# Design review: a minibinder against YgiN

The binder covers a patch of the quinol monooxygenase YgiN from Rubritalea where helices, a loop and a strand lie together. Leucines and valines provide a hydrophobic surface, with several acidic side chains among them.

Target sequence: MHVVATIIAKPESIDLVESELKKFIAPTLKEEGCIAYDLHRDNNNPATFVFYEEWSSKDLLDKHLQSPHLTAGLAAMDGHLESVVVLELTKY

Starting design, 66 residues: SREREDRVVKELARKLKKKGIGVPKSPEEFAEVMSEAMEFMKENGYGASKAIELYFKLREELKALQ

Predicted complex (target, then binder):
């Protein structure tokens, strides 16, 4: 299954959010069921970050979402985000 | 809908208040709130990721119940 997550940082927090999102990459790539985990920045809006993800199952995505490293990063970004949108996608 | 999401967030906030869980003040408390929120969203027909998306509304509801 595919996931697209869009994270928009508050203007004053762009560097903090970028740093925290980068920290997710290495431990997530080691997780069971992680097929792809790619972080992007919108070239026209430096506060906008996008993850393109692929997971082997919904259950393994859910395990990732509750992982200590993800939870720690979300806690560090608490108060620093404008929005998060997470699309869990069915491929045609 | 936004109306359904608003009702679910308010219901979750009341459930957390009954458990003595308020606005998180530490990473450990944040993990507890998020774990509860993810399970509650799944119980209500959403994915666990909806808890991350709606966390800001949840935080405001928890503040209002203090």
């Amino acid at each position: 299954m595919h996931v697209v997550a869009t994270i928009i940082a508050k203007p004053e927090s762009i560097d903090l959010v970028e740093s925290e999102l980068k920290k997710f990459i290495a431990p997530t790539l080691k997780e069971e069921g992680c097929i792809a985990y790619d972080l992007h920045r919108d070239n026209n809006n430096p506060a906008t970050f996008v993850f393109y993800e692929e997971w082997s199952s919904k259950d393994l995505l859910d395990k990732h979402l509750q992982s200590p490293h993800l939870t720690a990063g979300l806690a560090a970004m608490d108060g620093h985000l404008e929005s998060v949108v997470v699309l869990e996608l069915t491929k045609y | 809908s936004r109306e359904r999401e608003d009702r679910v967030v308010k219901e979750l906030a009341r459930k957390l208040k009954k458990k003595g869980i308020g606005v998180p003040k530490s990473p450990e408390e944040f993990a507890e709130v998020m774990s509860e929120a993810m399970e509650f969203m799944k119980e209500n027909g959403y994915g666990a990721s909806k808890a991350i998306e709606l966390y800001f509304k949840l935080r405001e509801e928890l503040k209002a119940l203090q």

At the start, the binder's second helix rests Phe30 on target Leu74, Ala75 and Asp78, and Met38 on target Leu65 and Gln66. From its third helix, Ile52 meets target Leu74, Ser49 and Glu53 follow the target's strand, and Tyr55, Phe56 and Arg59 face the target's loop at Asp78 and Leu81.

All structures and binding outcomes here are computed, and none is measured. Each variant is made from the best design so far, the incumbent, and judged against it. Mutations come in pairs, so their separate effects can only be inferred.

## The Leu65 patch and the Asp78 loop of the target

The binder is altered by Met38→Gln + Tyr55→Phe, and its predicted grip stays about as it was. Binder Gln38 keeps methionine's contact with target Leu65 and hydrogen-bonds to its backbone, but gives up target Gln66. Lacking a hydroxyl, binder Phe55 loses the hydrogen bond to target Asp78 and only grazes it. The changes may cancel or each matter little, and the starting design stays.

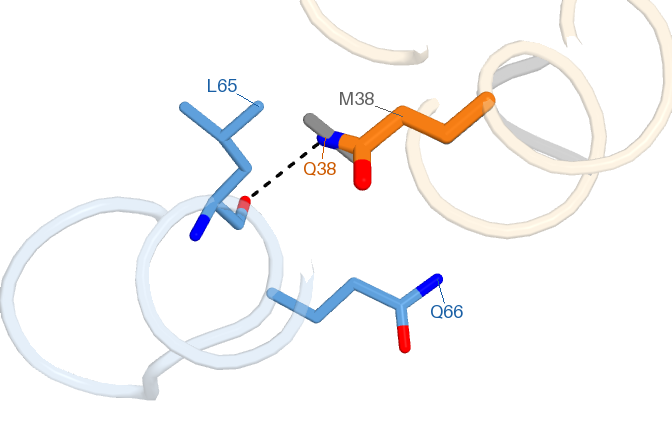
Met38→Gln beside target Leu65 and Gln66, with the old side chain gray, the new one orange and target residues blue. These views use one predicted model apiece and draw its polar contacts as dashes; a bond that most other predictions lack is treated as absent in the text.

With Lys25→Glu + Phe56→Glu in place, predicted binding is stronger than for the incumbent. Binder position 25, in a loop, has no lasting target contact either way. Binder Glu56 abandons the ring's packing against target Leu81 and brings a negative charge near target Asp78. Those contacts look unfavorable and do not explain the gain. Both mutations are carried forward.

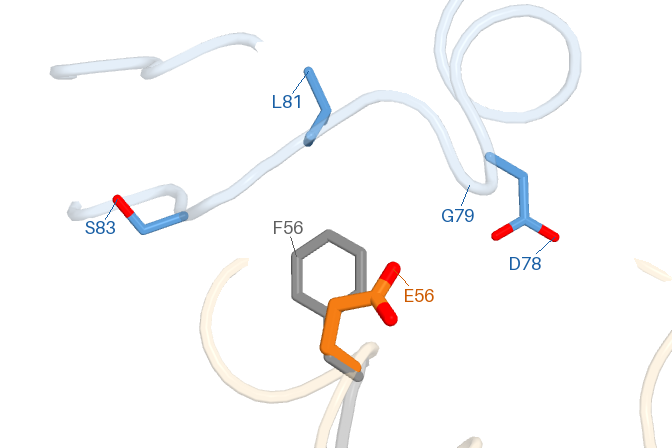
Phe56→Glu with target Asp78, Gly79, Leu81 and Ser83.

Once Met38→Tyr + Ser49→Phe is introduced, the modelled binding is neither tighter nor weaker. Binder Tyr38 retains methionine's contacts and adds a hydrogen bond to the backbone of target Leu65. Binder Phe49 loses serine's bond to target Glu88 but spreads from target Val86 onto Val3, Leu61 and Leu65, while binder Ile52 leaves target Val84. The extra hydrophobic contact brings no net benefit, and neither mutation is kept.

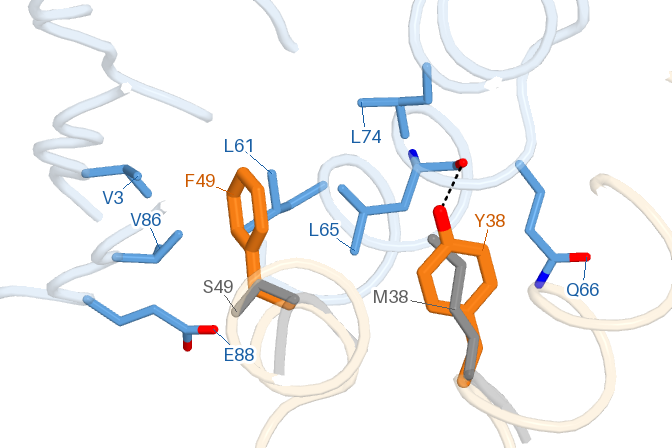
Ser49→Phe and Met38→Tyr among target Val3, Leu61, Leu65, Gln66, Val86 and Glu88.

The computed grip of the Tyr55→Phe + Arg59→Gln variant neither tightens nor loosens. Binder position 55 lets go of target Asp78, while binder Gln59 hydrogen-bonds to that carboxylate, which arginine only brushes in the incumbent. One donor may be standing in for another. The incumbent is unchanged.

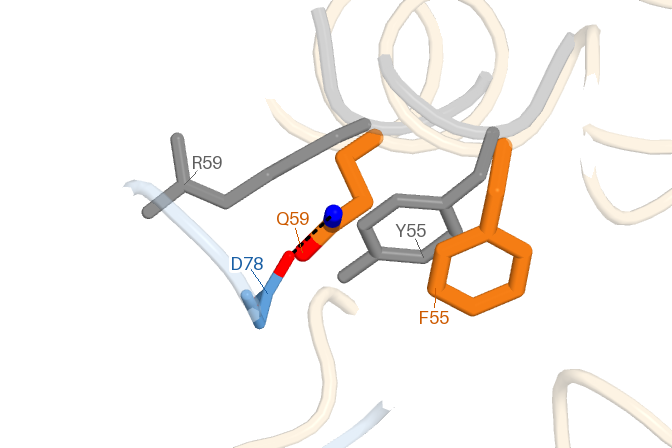
Arg59→Gln and Tyr55→Phe around target Asp78.

## The polar rim at target Lys58, Asp62 and Gln66

The binder takes Pro27→Ser + Lys42→Arg, and its predicted hold loosens greatly. Both sites are on its second helix and make only glancing contact before and after, the first with target Ala75 and the second with target Asp62 and Gln66. Binder Ile52 loses target Val84, but that also happens in neutral variants, so the contacts leave the drop unexplained. The pair is discarded.

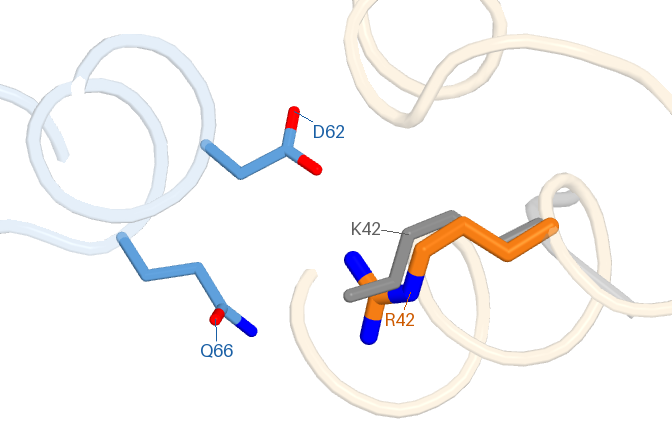
Lys42→Arg near target Asp62 and Gln66.

With Pro24→Ile + Gly47→His, binding is predicted to be far weaker than the incumbent's. Binder His47 hydrogen-bonds to target Lys58 and Glu88, which glycine scarcely reaches. Target Asp78, however, loses its faint contact with binder position 24 and its hydrogen bond from binder Tyr55. Both mutations lie in loops, where proline and glycine often set backbone shape, so the cost may be conformational. Neither is retained.

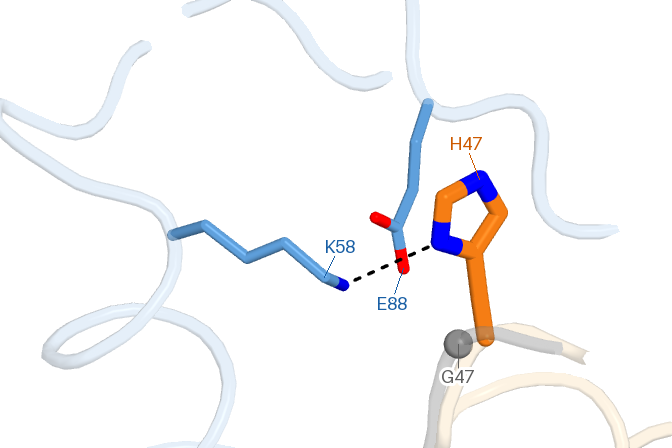
Gly47→His with target Lys58 and Glu88.

## The hydrophobic center and the adjoining strand

Once Lys42→Glu + Ile52→Ala is introduced, the design becomes a far weaker binder in the prediction. It can no longer be placed reliably on the target, so its new contacts are unknown. Alanine probably cannot replace the packing of binder Ile52 against target Leu74 and Val84, and binder Glu42 could repel target Asp62, which the lysine lightly touches. The incumbent stands.

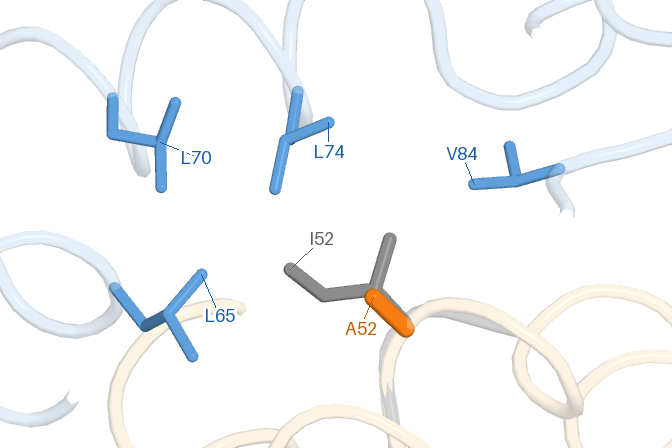
Ile52→Ala with target Leu65, Leu70, Leu74 and Val84.

The modelled grip of the Ala48→Ser + Glu53→Asp variant loosens sharply. On the binder's third helix, Ser48 hydrogen-bonds to target Asp62, where alanine only skims that residue and target Leu65. Binder Asp53 keeps glutamate's contact with target Val85 and its bond to the backbone of target Val86. The contacts show no clear fault, though burying a hydroxyl or reaching with a shorter side chain could be costly. The variant is dropped.

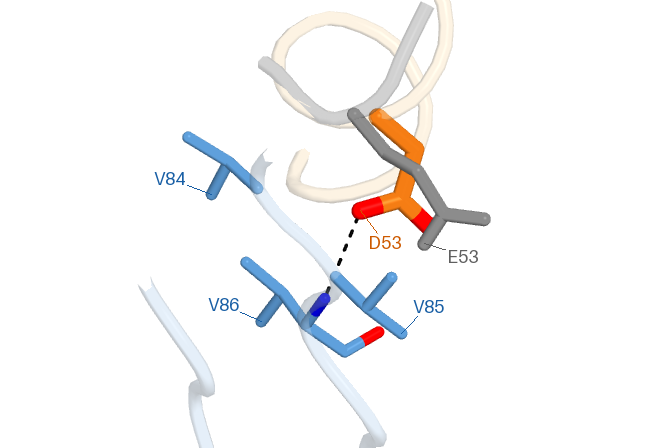
Glu53→Asp beside target Val84, Val85 and Val86.

The binder is changed by Met38→Lys + Ile52→Phe, which loosens its predicted grip. Binder Lys38 trades packing against target Leu65 and Gln66 for a hydrogen bond to the former's backbone. Binder Phe52 keeps target Leu74 but meets target Leu65 and Leu70 instead of Val84. The ring may fit less well than isoleucine, or the charge may suit its hydrophobic neighbor poorly. Neither is adopted.

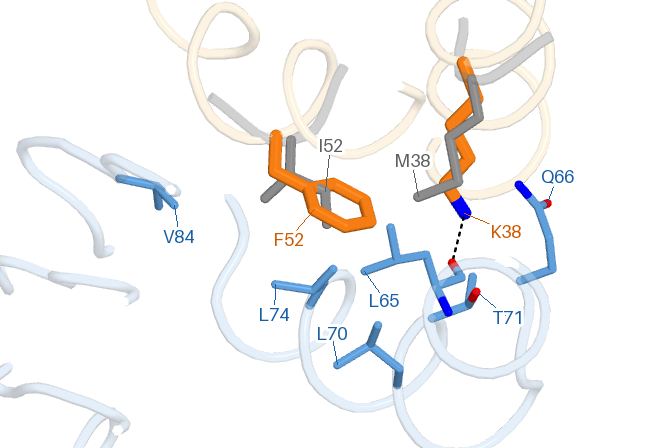
Ile52→Phe and Met38→Lys among target Leu65, Gln66, Leu70, Leu74 and Val84.

With Phe30→Met + Glu56→Tyr in place, computed binding is weaker than for the incumbent. Binder Met30 holds target Leu74 and Ala75 but exchanges Asp78 for Thr71. Binder Tyr56 removes the like-charge pairing, lies against target Leu74, Met77, Asp78 and Leu81, and bonds to the Leu74 backbone. Meanwhile binder Ile52 loses target Leu74 and Val84, and binder Tyr55 loses its hydrogen bond. New contacts seem to displace more useful ones, and the incumbent stays.

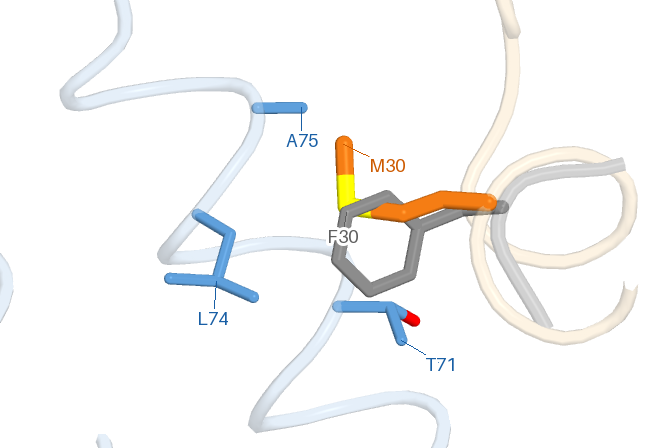
Phe30→Met with target Thr71, Leu74 and Ala75, the old binder overlaid on the new pose.

Once Val9→Ile + Ser49→Gln is introduced, the design is expected to bind more weakly. Binder position 9, on the first helix, makes no steady target contact in either form. Binder Gln49 touches target Val86 and Glu88 but lacks serine's hydrogen bond to the latter, perhaps leaving a polar group unsatisfied. The pair is set aside.

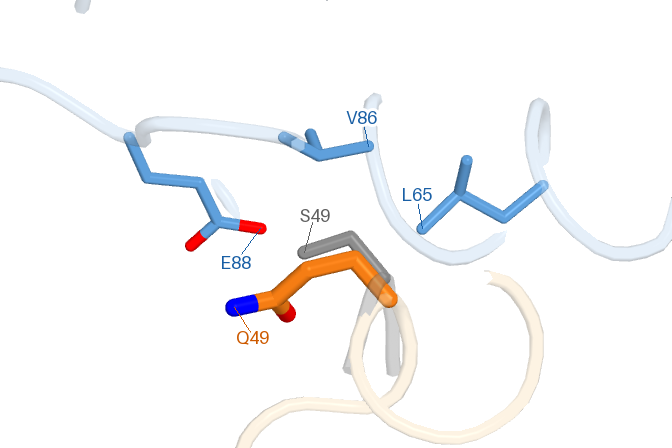
Ser49→Gln with target Leu65, Val86 and Glu88.

## Along the binder's third helix

The predicted grip of the Glu36→Tyr + Glu56→Ile variant tightens. Binder position 36, on the second helix, has no stable target contact before or after. Binder Ile56 replaces an acid near target Asp78 with a branched hydrocarbon resting on target Leu81 and Ser83. Less repulsion and better packing plausibly account for the gain, although binder Ile52 slips off target Val84. This becomes the incumbent.

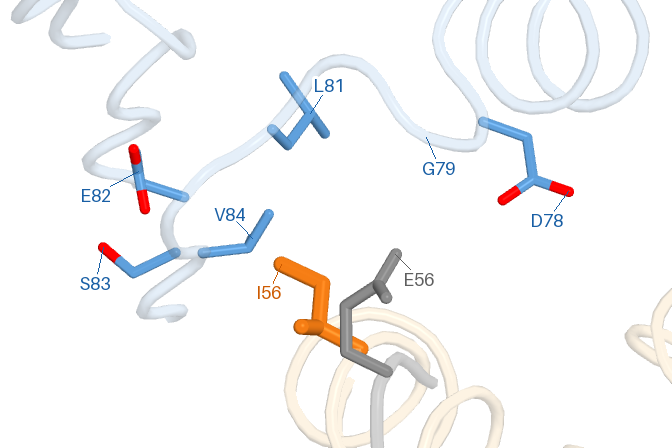
Glu56→Ile with target Asp78, Leu81, Ser83 and their neighbors.

The binder receives Ala48→Glu + Ile56→Phe, and its modelled hold becomes much looser. Binder Glu48 reaches further than alanine and hydrogen-bonds to target Gln66, but presses its charge against the acidic target Asp62. Binder Phe56 hardly meets target Leu81, forfeiting isoleucine's packing. Either change could do harm, and both are rejected.

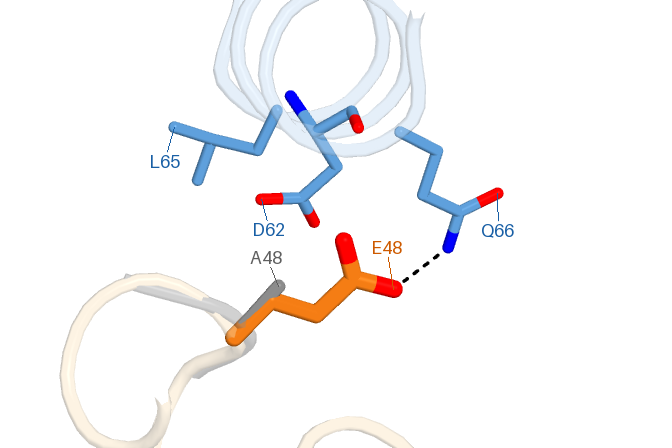
Ala48→Glu with target Asp62, Leu65 and Gln66.

With Gly47→Ser + Ser49→Gly, predicted binding is stronger than the incumbent's. Binder Ser47, like the glycine before it, only grazes the target. Binder Gly49 gives up the bond to target Glu88 and most contact with target Val86. Elsewhere, binder Phe30, Ala48 and Glu53 gain packing against target Thr71, Leu65 and Val84 respectively, while binder Met38 leaves target Leu65. Removing a side chain may let the helices settle differently. Both mutations are carried forward.

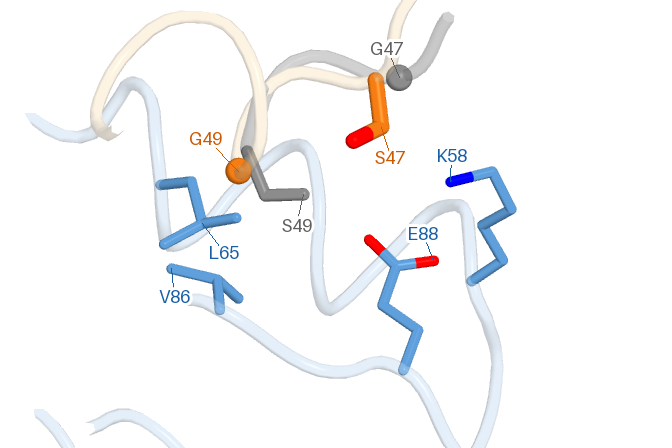
Ser49→Gly and Gly47→Ser with target Lys58, Leu65, Val86 and Glu88.

## The target helix at Thr71, Leu74 and Ala75

Once Phe30→Trp + Met38→Thr is introduced, the computed binding becomes far weaker. Binder Trp30 touches the same target residues as phenylalanine, while the shorter binder Thr38 almost loses target Gln66. Excess bulk at one site or lost reach at the other could be responsible. The incumbent is retained.

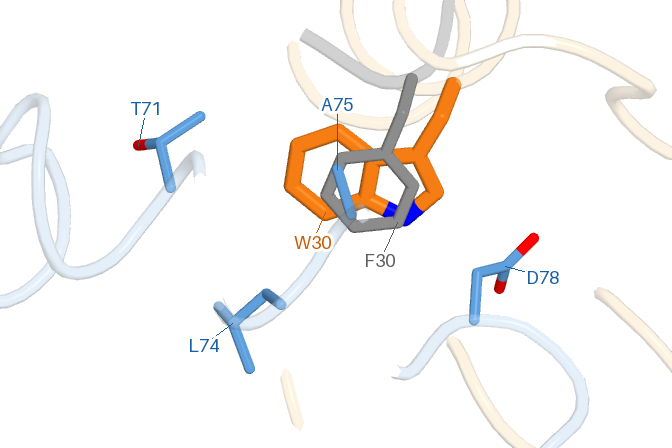
Phe30→Trp against target Thr71, Leu74, Ala75 and Asp78.

The predicted grip of the Phe30→Leu + Ser47→Thr variant loosens. Binder Leu30 keeps target Thr71, Leu74 and Ala75 but misses Asp78, and binder Thr47 turns a light touch on target Glu88 into a hydrogen bond. The binder's second helix gains contacts, while its Ala48, Tyr55 and Arg59 lose packing, which suggests a shift at the third helix's expense. Neither mutation is kept.

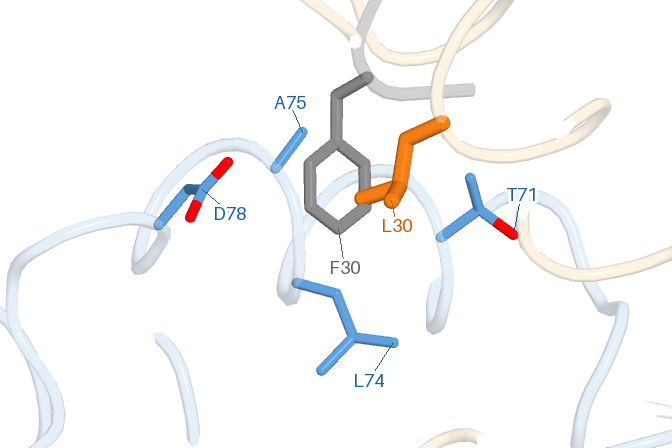
Phe30→Leu against target Thr71, Leu74, Ala75 and Asp78.

## The interface as a whole

The best design carries Lys25→Glu + Glu36→Tyr + Gly47→Ser + Ser49→Gly + Phe56→Ile. It is predicted to bind far better than the start, with a confidently modelled interface.

Final sequence: SREREDRVVKELARKLKKKGIGVPESPEEFAEVMSYAMEFMKENGYSAGKAIELYIKLREELKALQ

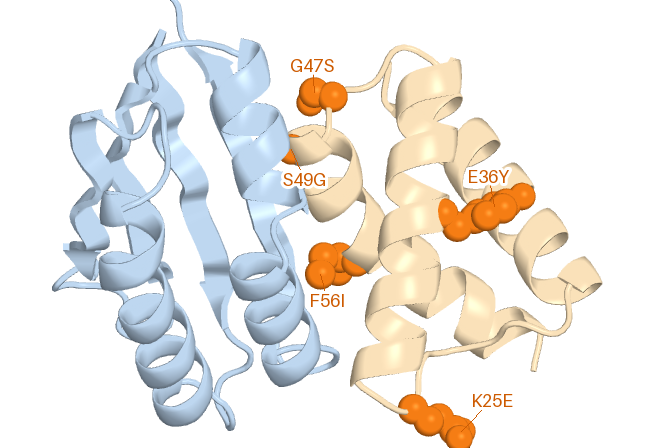
The final complex, with the target pale blue, the binder pale orange and side chains that differ from the start as orange spheres.

Although no mutation is tested alone, the predictions favor a closely fitted hydrophobic center: binder Phe30 across target Thr71, Leu74, Ala75 and Asp78, binder Ile52 among target Leu65, Leu74 and Val84, and a small Ala48 against target Leu65. Every variant that replaces one of these fares worse. Facing target Leu81, binder position 56 does best with isoleucine, ahead of an acid or an aromatic ring.

Around that center, the predictions favor binder Ser47 with Gly49, Glu53 along the target's strand, and a long uncharged side chain at binder position 38. Binder Tyr55 and Arg59 engage target Asp78, though these polar contacts appear replaceable. The same predictions argue against a polar residue at binder position 48 near target Asp62, and for caution in changing binder Pro24, Pro27 or Lys42 despite their light contacts. Added hydrogen bonds or larger side chains do not reliably improve predicted binding, so any new contact should be weighed against the packing it disturbs.